The target is the bacterial Holliday junction nuclease RuvC.

Target sequence: MTDHVLGLDLGLAKAGAATLTADGRIQTWLKTTPRLGETATLDAVADRIGTMAGWAVDLTTTGTILAVVEGPAHAAQHGQPHERAAIWWLVVRALLRREIPVAVLAPTTVKGYIAGKGNASKDDVRRAVALAWPGQGLARVSADEADAVAMCTAAGDWLGWDGPWLDGRRGVDWLKKAQWPERDEVRA

Starting minibinder sequence: SSSRDEDRFWNQFKAFLRLAQAEVAAARRRRRDDDDDDDGGDDDDEYQRLNQRINDLFKRFFLSR

The two are predicted to dock like this:
């Protein structure tokens, strides 16, 4: 089975990724980049950004039928928002140039979908993905990986795949809040 | 794309990153000058506006390329 959705939780210091196939098989990845000092050159900052973005894009294959990317956290009060935006737009541009359809889910939408409330904690999300997909080691993944799995779960639900949402999970209202591509752009 | 096109894009991106960095720094200076210390909700709104402005700047850059 080569067709899959790709979920991306993009950050500067850490980014999580996951894939989900129609038969429910999940893989996850985590990437970190080292922090830079206060006197870092523009080239060093750009290289760090490019490293993270390149890593995320390199996870795509010809089997990637949909990428689901977490939208920026507009209320985030720390870090370098321009560097986060740069990673996000570099990745989205690369996905679109590869003709991979892109969906965008706000962080509150991801949390609401998987855990039932838009302000769910990291532990809530991690627990929810492990319960949704038992037996795949998800109880021990990082928060970034768990967020990526949650995005994949939402995408599988949106695509109409079989999965844990069929047992009466009520995610439909949360899915409507996301920015989905046209269904005829996604082969499945 | 050719190696020259990728280098040109990357150089334009780095120049734009410098401008975006200056926008963030200016916004943080303006916020400190105007703010008192009792409105955490207003701080969330200000960070939301900064983040949205930054995202809009990057969107315009990438759509023009």
């Amino acid at each position: 089975m080569t067709d899959h959705v790709l979920g991306l939780d993009l950050g500067l210091a850490k980014a999580g990724a996951a894939t989900l196939t129609a038969d429910g098989r999940i893989q996850t990845w985590l990437k970190t980049t080292p922090r830079l000092g206060e006197t870092a050159t523009l080239d060093a900052v750009a290289d760090r950004i490019g490293t993270m973005a390149g890593w995320a894009v390199d996870l795509t294959t010809t089997g990637t039928i949909l990428a689901v990317v977490e939208g920026p956290a507009h209320a985030a009060q720390h870090g370098q928002p321009h560097e986060r935006a740069a990673i996000w737009w570099l990745v989205v541009r690369a996905l679109l140039r590869r003709e991979i359809p892109v969906a965008v889910l706000a962080p509150t939408t991801v949390k609401g979908y998987i855990a039932g409330k838009g302000n769910a904690s990291k532990d809530d999300v991690r627990r929810a993905v492990a319960l949704a997909w038992p037996g795949q080691g998800l109880a021990r993944v990082s928060a970034d990986e768990a967020d990526a799995v949650a995005m994949c779960t939402a995408a599988g639900d949106w695509l109409g795949w079989d999965g844990p949402w069929l047992d009466g999970r009520r995610g439909v209202d949360w899915l409507k809040k996301a920015q989905w591509p046209e269904r005829d752009e996604v082969r499945a | 794309s050719s190696s020259r096109d990728e280098d040109r894009f990357w150089n334009q991106f780095k120049a734009f990153l410098r401008l975006a960095q200056a926008e963030v720094a200016a916004a943080r200076r303006r916020r400190r000058d105007d703010d008192d210390d009792d409105d955490g909700g207003d701080d969330d709104d200000e960070y939301q506006r900064l983040n949205q402005r930054i995202n809009d700047l990057f969107k315009r850059f990438f759509l023009s390329r």

All structures and effects on binding here are a prediction model's presumably reasonable guesses, not measurements.

The first mutant paired Q48N with F62M, and its predicted affinity was essentially unaltered. On the binder's second helix, Asn48 rested against the target's His74, as glutamine had. Met62 kept phenylalanine's contacts with target Trp89, Leu90 and Arg93, and its backbone added a hydrogen bond to Arg93. Binder Leu63 also reached Trp89. The replacements seemed to do much the same job, and the starting design remained the running best.

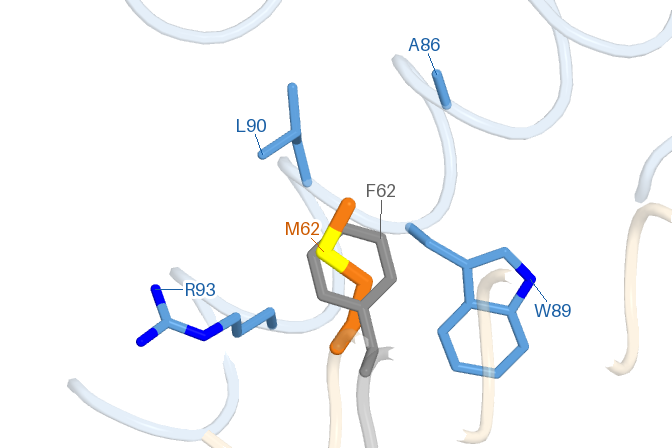
F62M beside target Trp89, Leu90 and Arg93, with the old side chain in gray, the new one in orange and target residues in blue. Throughout, dashed lines are the polar contacts of just the one model drawn; the discussion ignores those that don't recur across predictions.

When K14L and K59Q were applied, predicted binding went down. Lys14, on the binder's first helix, had formed a salt bridge with target Asp43 and touched Ala46, while Lys59, on the second, had leaned on target Trp89. The mutant could not be placed confidently, so its contacts were unknown. Leucine cannot form a salt bridge, but either mutation could have been responsible.

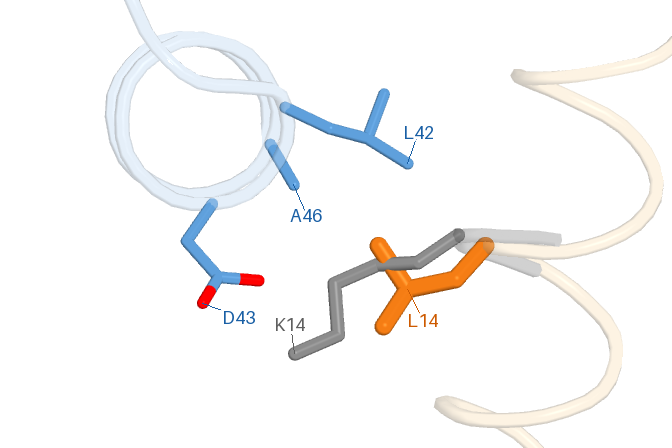
K14L near target Leu42, Asp43 and Ala46.

For R28N with D44V, the computed verdict was a large loss. Arg28, on the first helix, had hydrogen-bonded to the backbone of Gly79 in a target loop, whereas Asp44, on the second, had only grazed target Gln77. No reliable complex emerged. Asparagine may have been too short to reach the loop as arginine did.

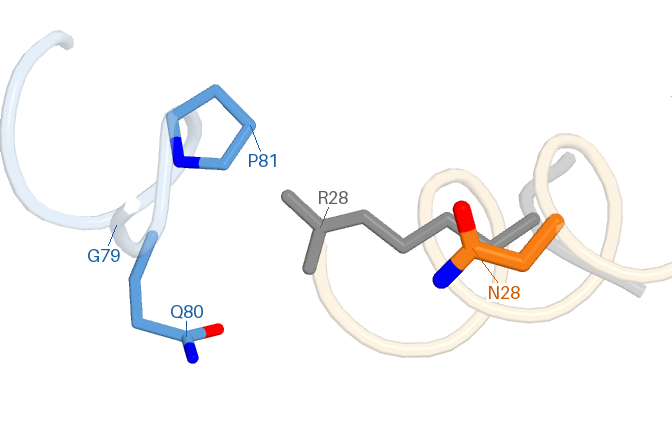
R28N laid onto the earlier design's pose, with target Gly79, Gln80 and Pro81.

Introducing Y47V and F62W lowered the binder's predicted affinity. Its Tyr47 had lain against target Ala76 and Gln77, and its Phe62 against Trp89, Leu90 and Arg93. Valine might have left a gap, or tryptophan might have crowded the target helix, but the modelled arrangement was too uncertain to tell.

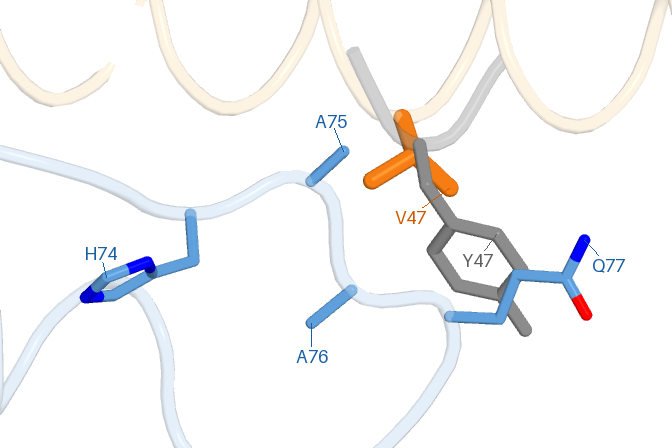
Y47V beside the target loop from His74 to Gln77.

The call on Q48I with N55H was no real difference in predicted binding. Binder Ile48 kept glutamine's contact with target His74 and added Ala75. Binder His55 retained asparagine's hydrogen bond to target Trp89, bonded to it through the backbone too, and nestled among Pro72, His74, Ala85, Trp88 and Trp89. Why this broader footprint brought no benefit was unclear, and the running best did not change.

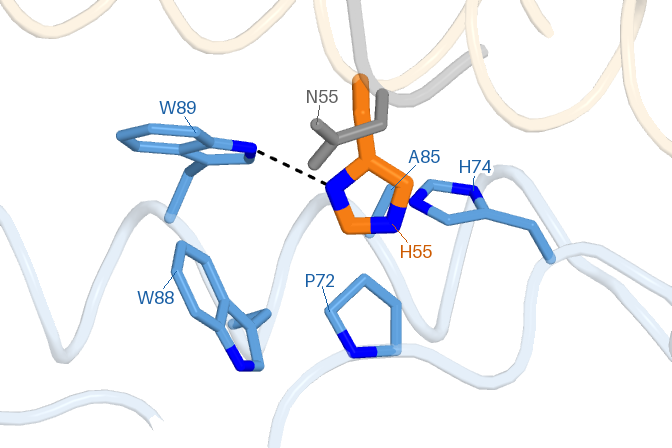
N55H among target Pro72, His74, Ala85, Trp88 and Trp89.

With N55F and K59R, predicted affinity improved. Where binder Asn55 had offered just a hydrogen bond to target Trp89, Phe55 settled against Pro72, His74, Ala85, Trp88 and Trp89, with its backbone bonding to Trp89. This patch of rings and nonpolar surface plausibly suited an aromatic side chain, although histidine had covered it without a gain.

Binder Arg59 lay against Trp89 as lysine had, and binder Asn51 gained a hydrogen bond to target Arg84. Neither mutation could be credited alone, and both went into the new running best.

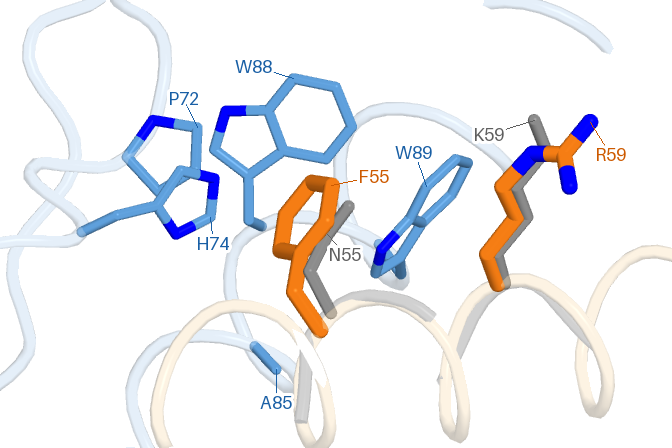
N55F and K59R with target Pro72, His74, Ala85, Trp88 and Trp89.

When W10V and N51I were applied to that design, predicted binding fell sharply. Binder Trp10 had covered target Ala46. Binder Asn51 had touched target His74 and hydrogen-bonded to Arg84 and to the backbone of His74 and Ala76. The mutant had no dependable placement. Isoleucine's side chain cannot make such bonds, and valine offers far less surface than tryptophan, so both may have contributed.

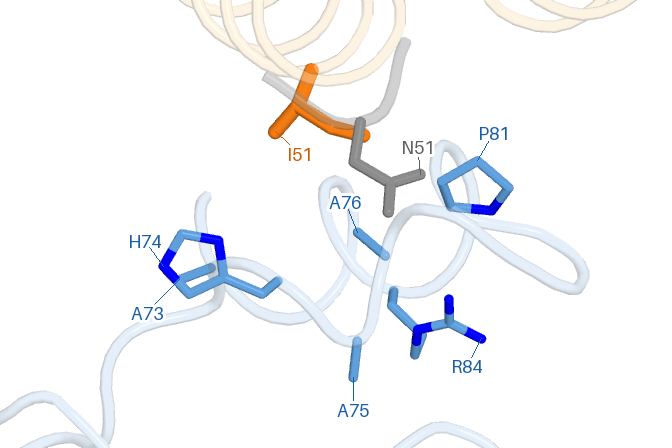
N51I near target His74, Ala76, Pro81 and Arg84.

Next came W10F with N51D, and the computed verdict was a heavy loss, with no trustworthy structure to inspect. Phenylalanine kept a smaller ring at the position facing target Ala46. Aspartate kept asparagine's shape and might have suited target Arg84, but it lacks the amide that can donate a hydrogen bond to the loop backbone. Similar shape at these positions was apparently not enough.

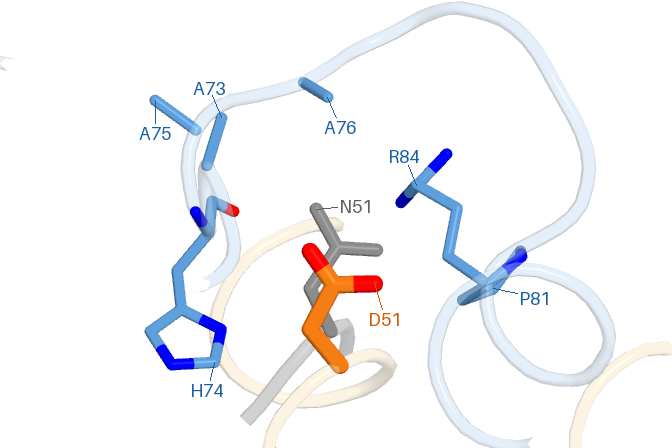
N51D laid onto the earlier design's pose, with target His74, Ala76, Pro81 and Arg84.

Introducing F9D and V24N greatly lowered the expected affinity. On the binder's first helix, Phe9 had pressed against target Leu90 and Arg93, and Val24 against Pro81 and His82. The new contacts could not be established. Both mutations put polar groups where nonpolar ones had met the target, probably making those surfaces costlier to bury.

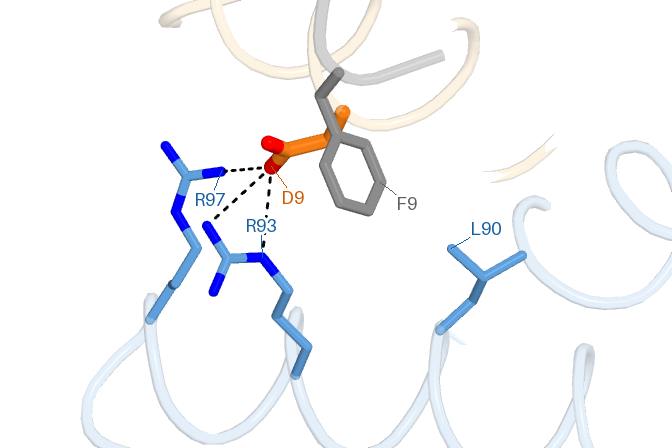
F9D beside target Leu90, Arg93 and Arg97.

For R28W with F55M, the call was far worse predicted binding, and the binder's position was unresolved. In the running best, Arg28 hydrogen-bonded to target Gln80 and the Gly79 backbone, while Phe55 occupied the patch around target Trp88 and Trp89. Tryptophan lacks arginine's flexible reach and methionine lacks a flat ring, either of which could have mattered.

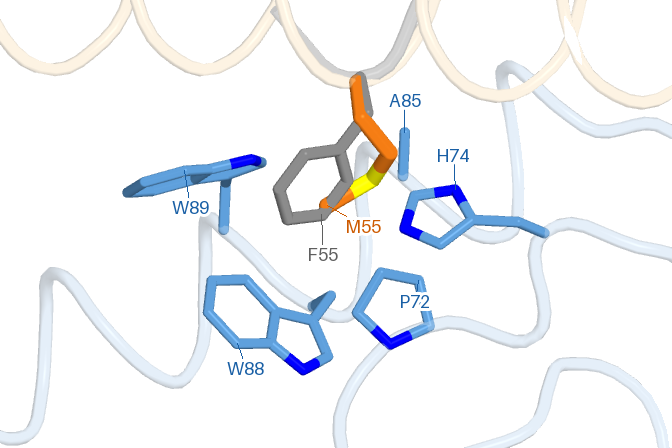
F55M among target Pro72, His74, Ala85, Trp88 and Trp89.

Predicted affinity for A20E with R59Q was severely compromised. Binder Ala20 had only brushed target His82, and binder Arg59 had rested on Trp89. No convincing complex was found. Glutamate may have been too large or too charged for its spot, while glutamine gave up a positive charge that can interact favorably with a tryptophan ring. The earlier mutant carrying Gln59 had also lost ground, likewise alongside another mutation.

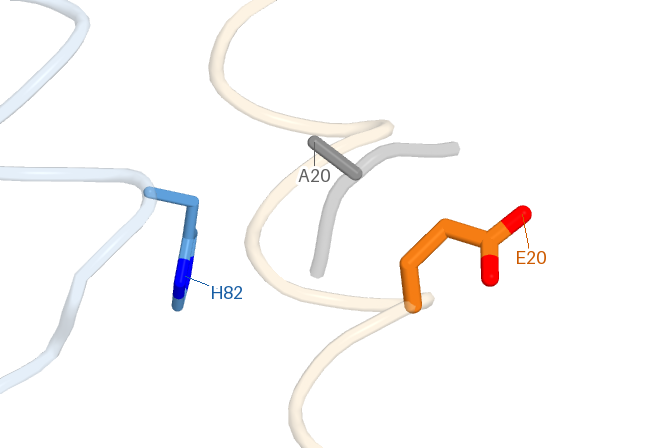
A20E laid onto the earlier design's pose, next to target His82.

With W10S and L17I applied, modelled binding went down steeply. Binder Trp10 had contacted target Ala46, and binder Leu17 had fitted against Leu42, Ala46 and Ile49, a nonpolar stripe along a target helix. The mutant's geometry was uncertain. Serine removed most of the bulk at position 10, and isoleucine, which branches closer to the backbone than leucine, may have fitted the stripe poorly.

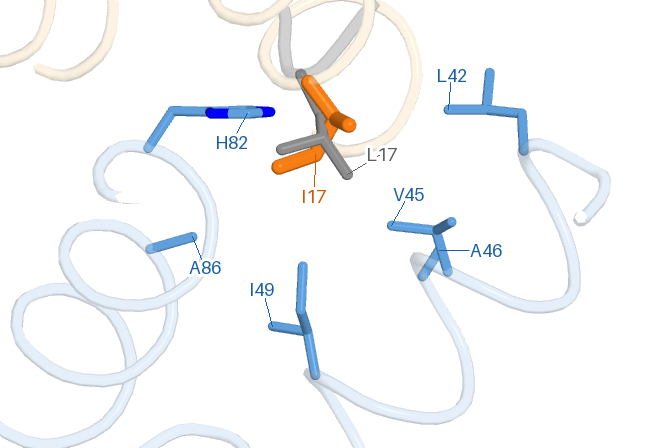
L17I facing target Leu42, Val45, Ala46 and Ile49.

The computed verdict on F13M with D43L was a large loss. Binder Phe13 had sat against target Ala86 and Leu90, while the binder's own Asp43 had no consistent partner on the target. Losing the ring was a plausible cause, but with no reliable model of the complex, an indirect effect of Leu43 on the binder's second helix remained possible.

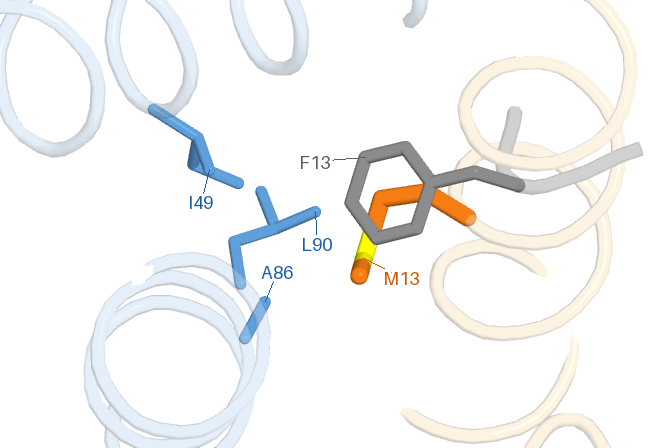
F13M near target Ile49, Ala86 and Leu90.

Introducing F55H and F62L kept predicted affinity about level. Binder His55 held most of phenylalanine's contacts, letting go of target Trp88 and hydrogen-bonding to Trp89 through its side chain instead of its backbone. Binder Leu62 still met target Trp89, Leu90 and Arg93, and its backbone bonded to Arg93.

Elsewhere, binder Leu63 and Arg65 reached target Arg93 and Arg97, respectively, while hydrogen bonds from binder Arg28, Asn51 and Gln52 to target Gln80, Arg84 and His74 disappeared. These shifts may have cancelled out, and neither mutation was kept.

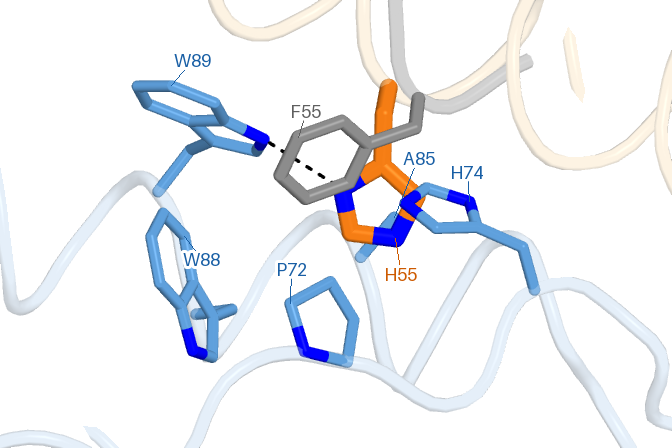
F55H with target Pro72, His74, Ala85, Trp88 and Trp89.

I54P with F55S drew a call of much worse predicted binding. Binder Ile54 had touched target Pro81 and His82, next to the patch covered by binder Phe55. The mutant could not be positioned with confidence. Proline tends to disrupt a helix, and serine is too small to stand in for a ring, so both were plausible causes.

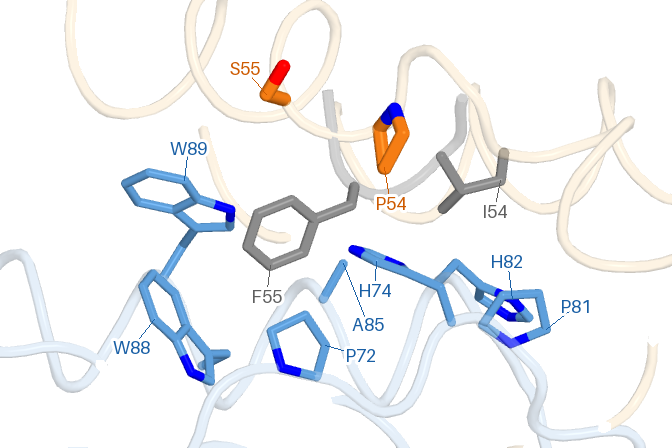
I54P and F55S laid onto the earlier design's pose, with target residues including Pro81, His82, Trp88 and Trp89.

For N51R with F58Y, expected affinity was badly compromised, and the new contacts were unresolved. Binder Asn51 had hydrogen-bonded to the target's loop backbone and Arg84, so arginine may have brought excess bulk and a repelling charge. Binder Phe58 had nestled among target His82, Ala85, Ala86 and Trp89, where tyrosine's hydroxyl might have lacked room or a partner.

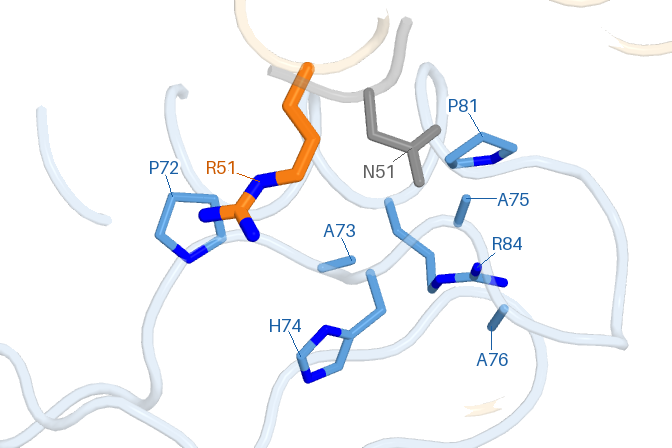
N51R near target His74, Ala76, Pro81 and Arg84.

When Q48I and F62A were applied, predicted binding went up. Binder Ile48 extended glutamine's contact with target His74 to Ala75. Binder Ala62 gave up target Leu90 but still touched Trp89 and Arg93, and its backbone bonded to Arg93. The backbone of binder Arg65 also bonded to target Arg93 and Arg97. Meanwhile, binder Asp44 lost a hydrogen bond to target Gln77, and binder Asn51 lost those to Ala76 and Arg84.

A smaller residue at 62 may have let the binder's tail settle against the target. Q48I had appeared earlier without a gain, but in different company, so the credit could not be divided. This mutant became the running best.

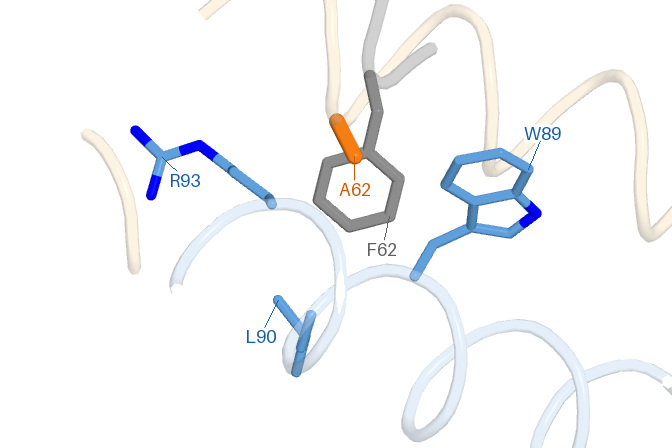
F62A beside target Trp89, Leu90 and Arg93.

Introducing D5E and F16L raised predicted affinity, and both were carried forward. Neither of these first-helix positions made lasting contact with the target, before or after. Elsewhere, binder Ala20 now rested against target His82, and binder Asn51 against Pro81. The helices may have shifted subtly, but direct contacts at the mutated positions did not explain the gain.

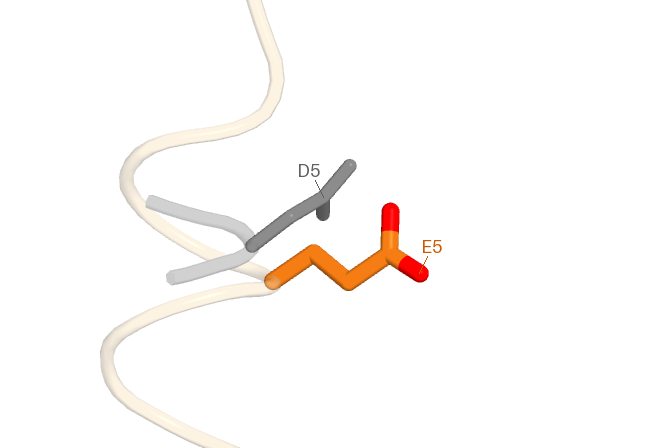
D5E on the binder, with no target residue close enough to be drawn.

That mutant was the best design overall. It carried D5E, F16L, Q48I, N55F, K59R and F62A, had a confidently modelled interface, and was predicted to bind far better than the start.

Final sequence: SSSREEDRFWNQFKALLRLAQAEVAAARRRRRDDDDDDDGGDDDDEYIRLNQRIFDLFRRFALSR

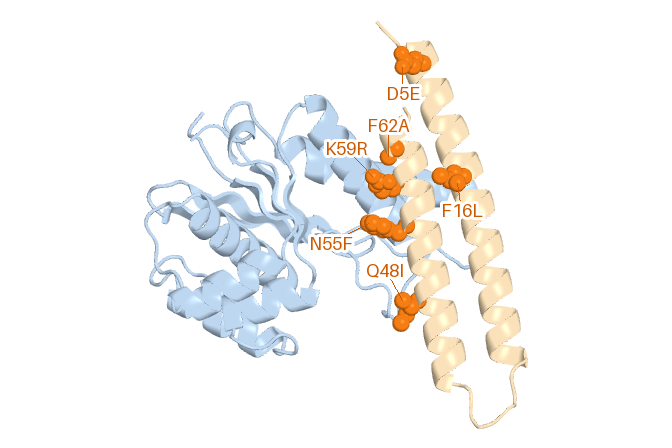
The whole final complex, with the target in pale blue, the binder in pale orange and side chains that differ from the start as orange spheres.

So what does RuvC want from a binder? Mutations always came in pairs, so lessons about single positions are inferences. On the binder's first helix, the predictions favored keeping large nonpolar side chains at Phe9, Trp10, Phe13 and Leu17, facing the target helices around Ala46 and Leu90, with smaller Ala20 and Val24 against target His82. They also favored keeping binder Lys14 for its salt bridge to target Asp43, and binder Arg28 for its hydrogen bonds to Gly79 and Gln80.

On the second helix, the predictions favored Asn51 bonding to the target's His74 backbone, nonpolar Ile54 against His82, and aromatic rings at 55 and 58 with a positive residue at 59 around target Trp89. Binder positions 48 and 62 were more forgiving, with isoleucine and alanine in the best design.

The changes to avoid, judging by the predicted losses, were putting polar groups on the first helix's nonpolar face, shrinking Trp10, replacing Asn51, removing the ring at 13 or 55, dropping the positive charge at 14, 28 or 59, and placing proline within a helix.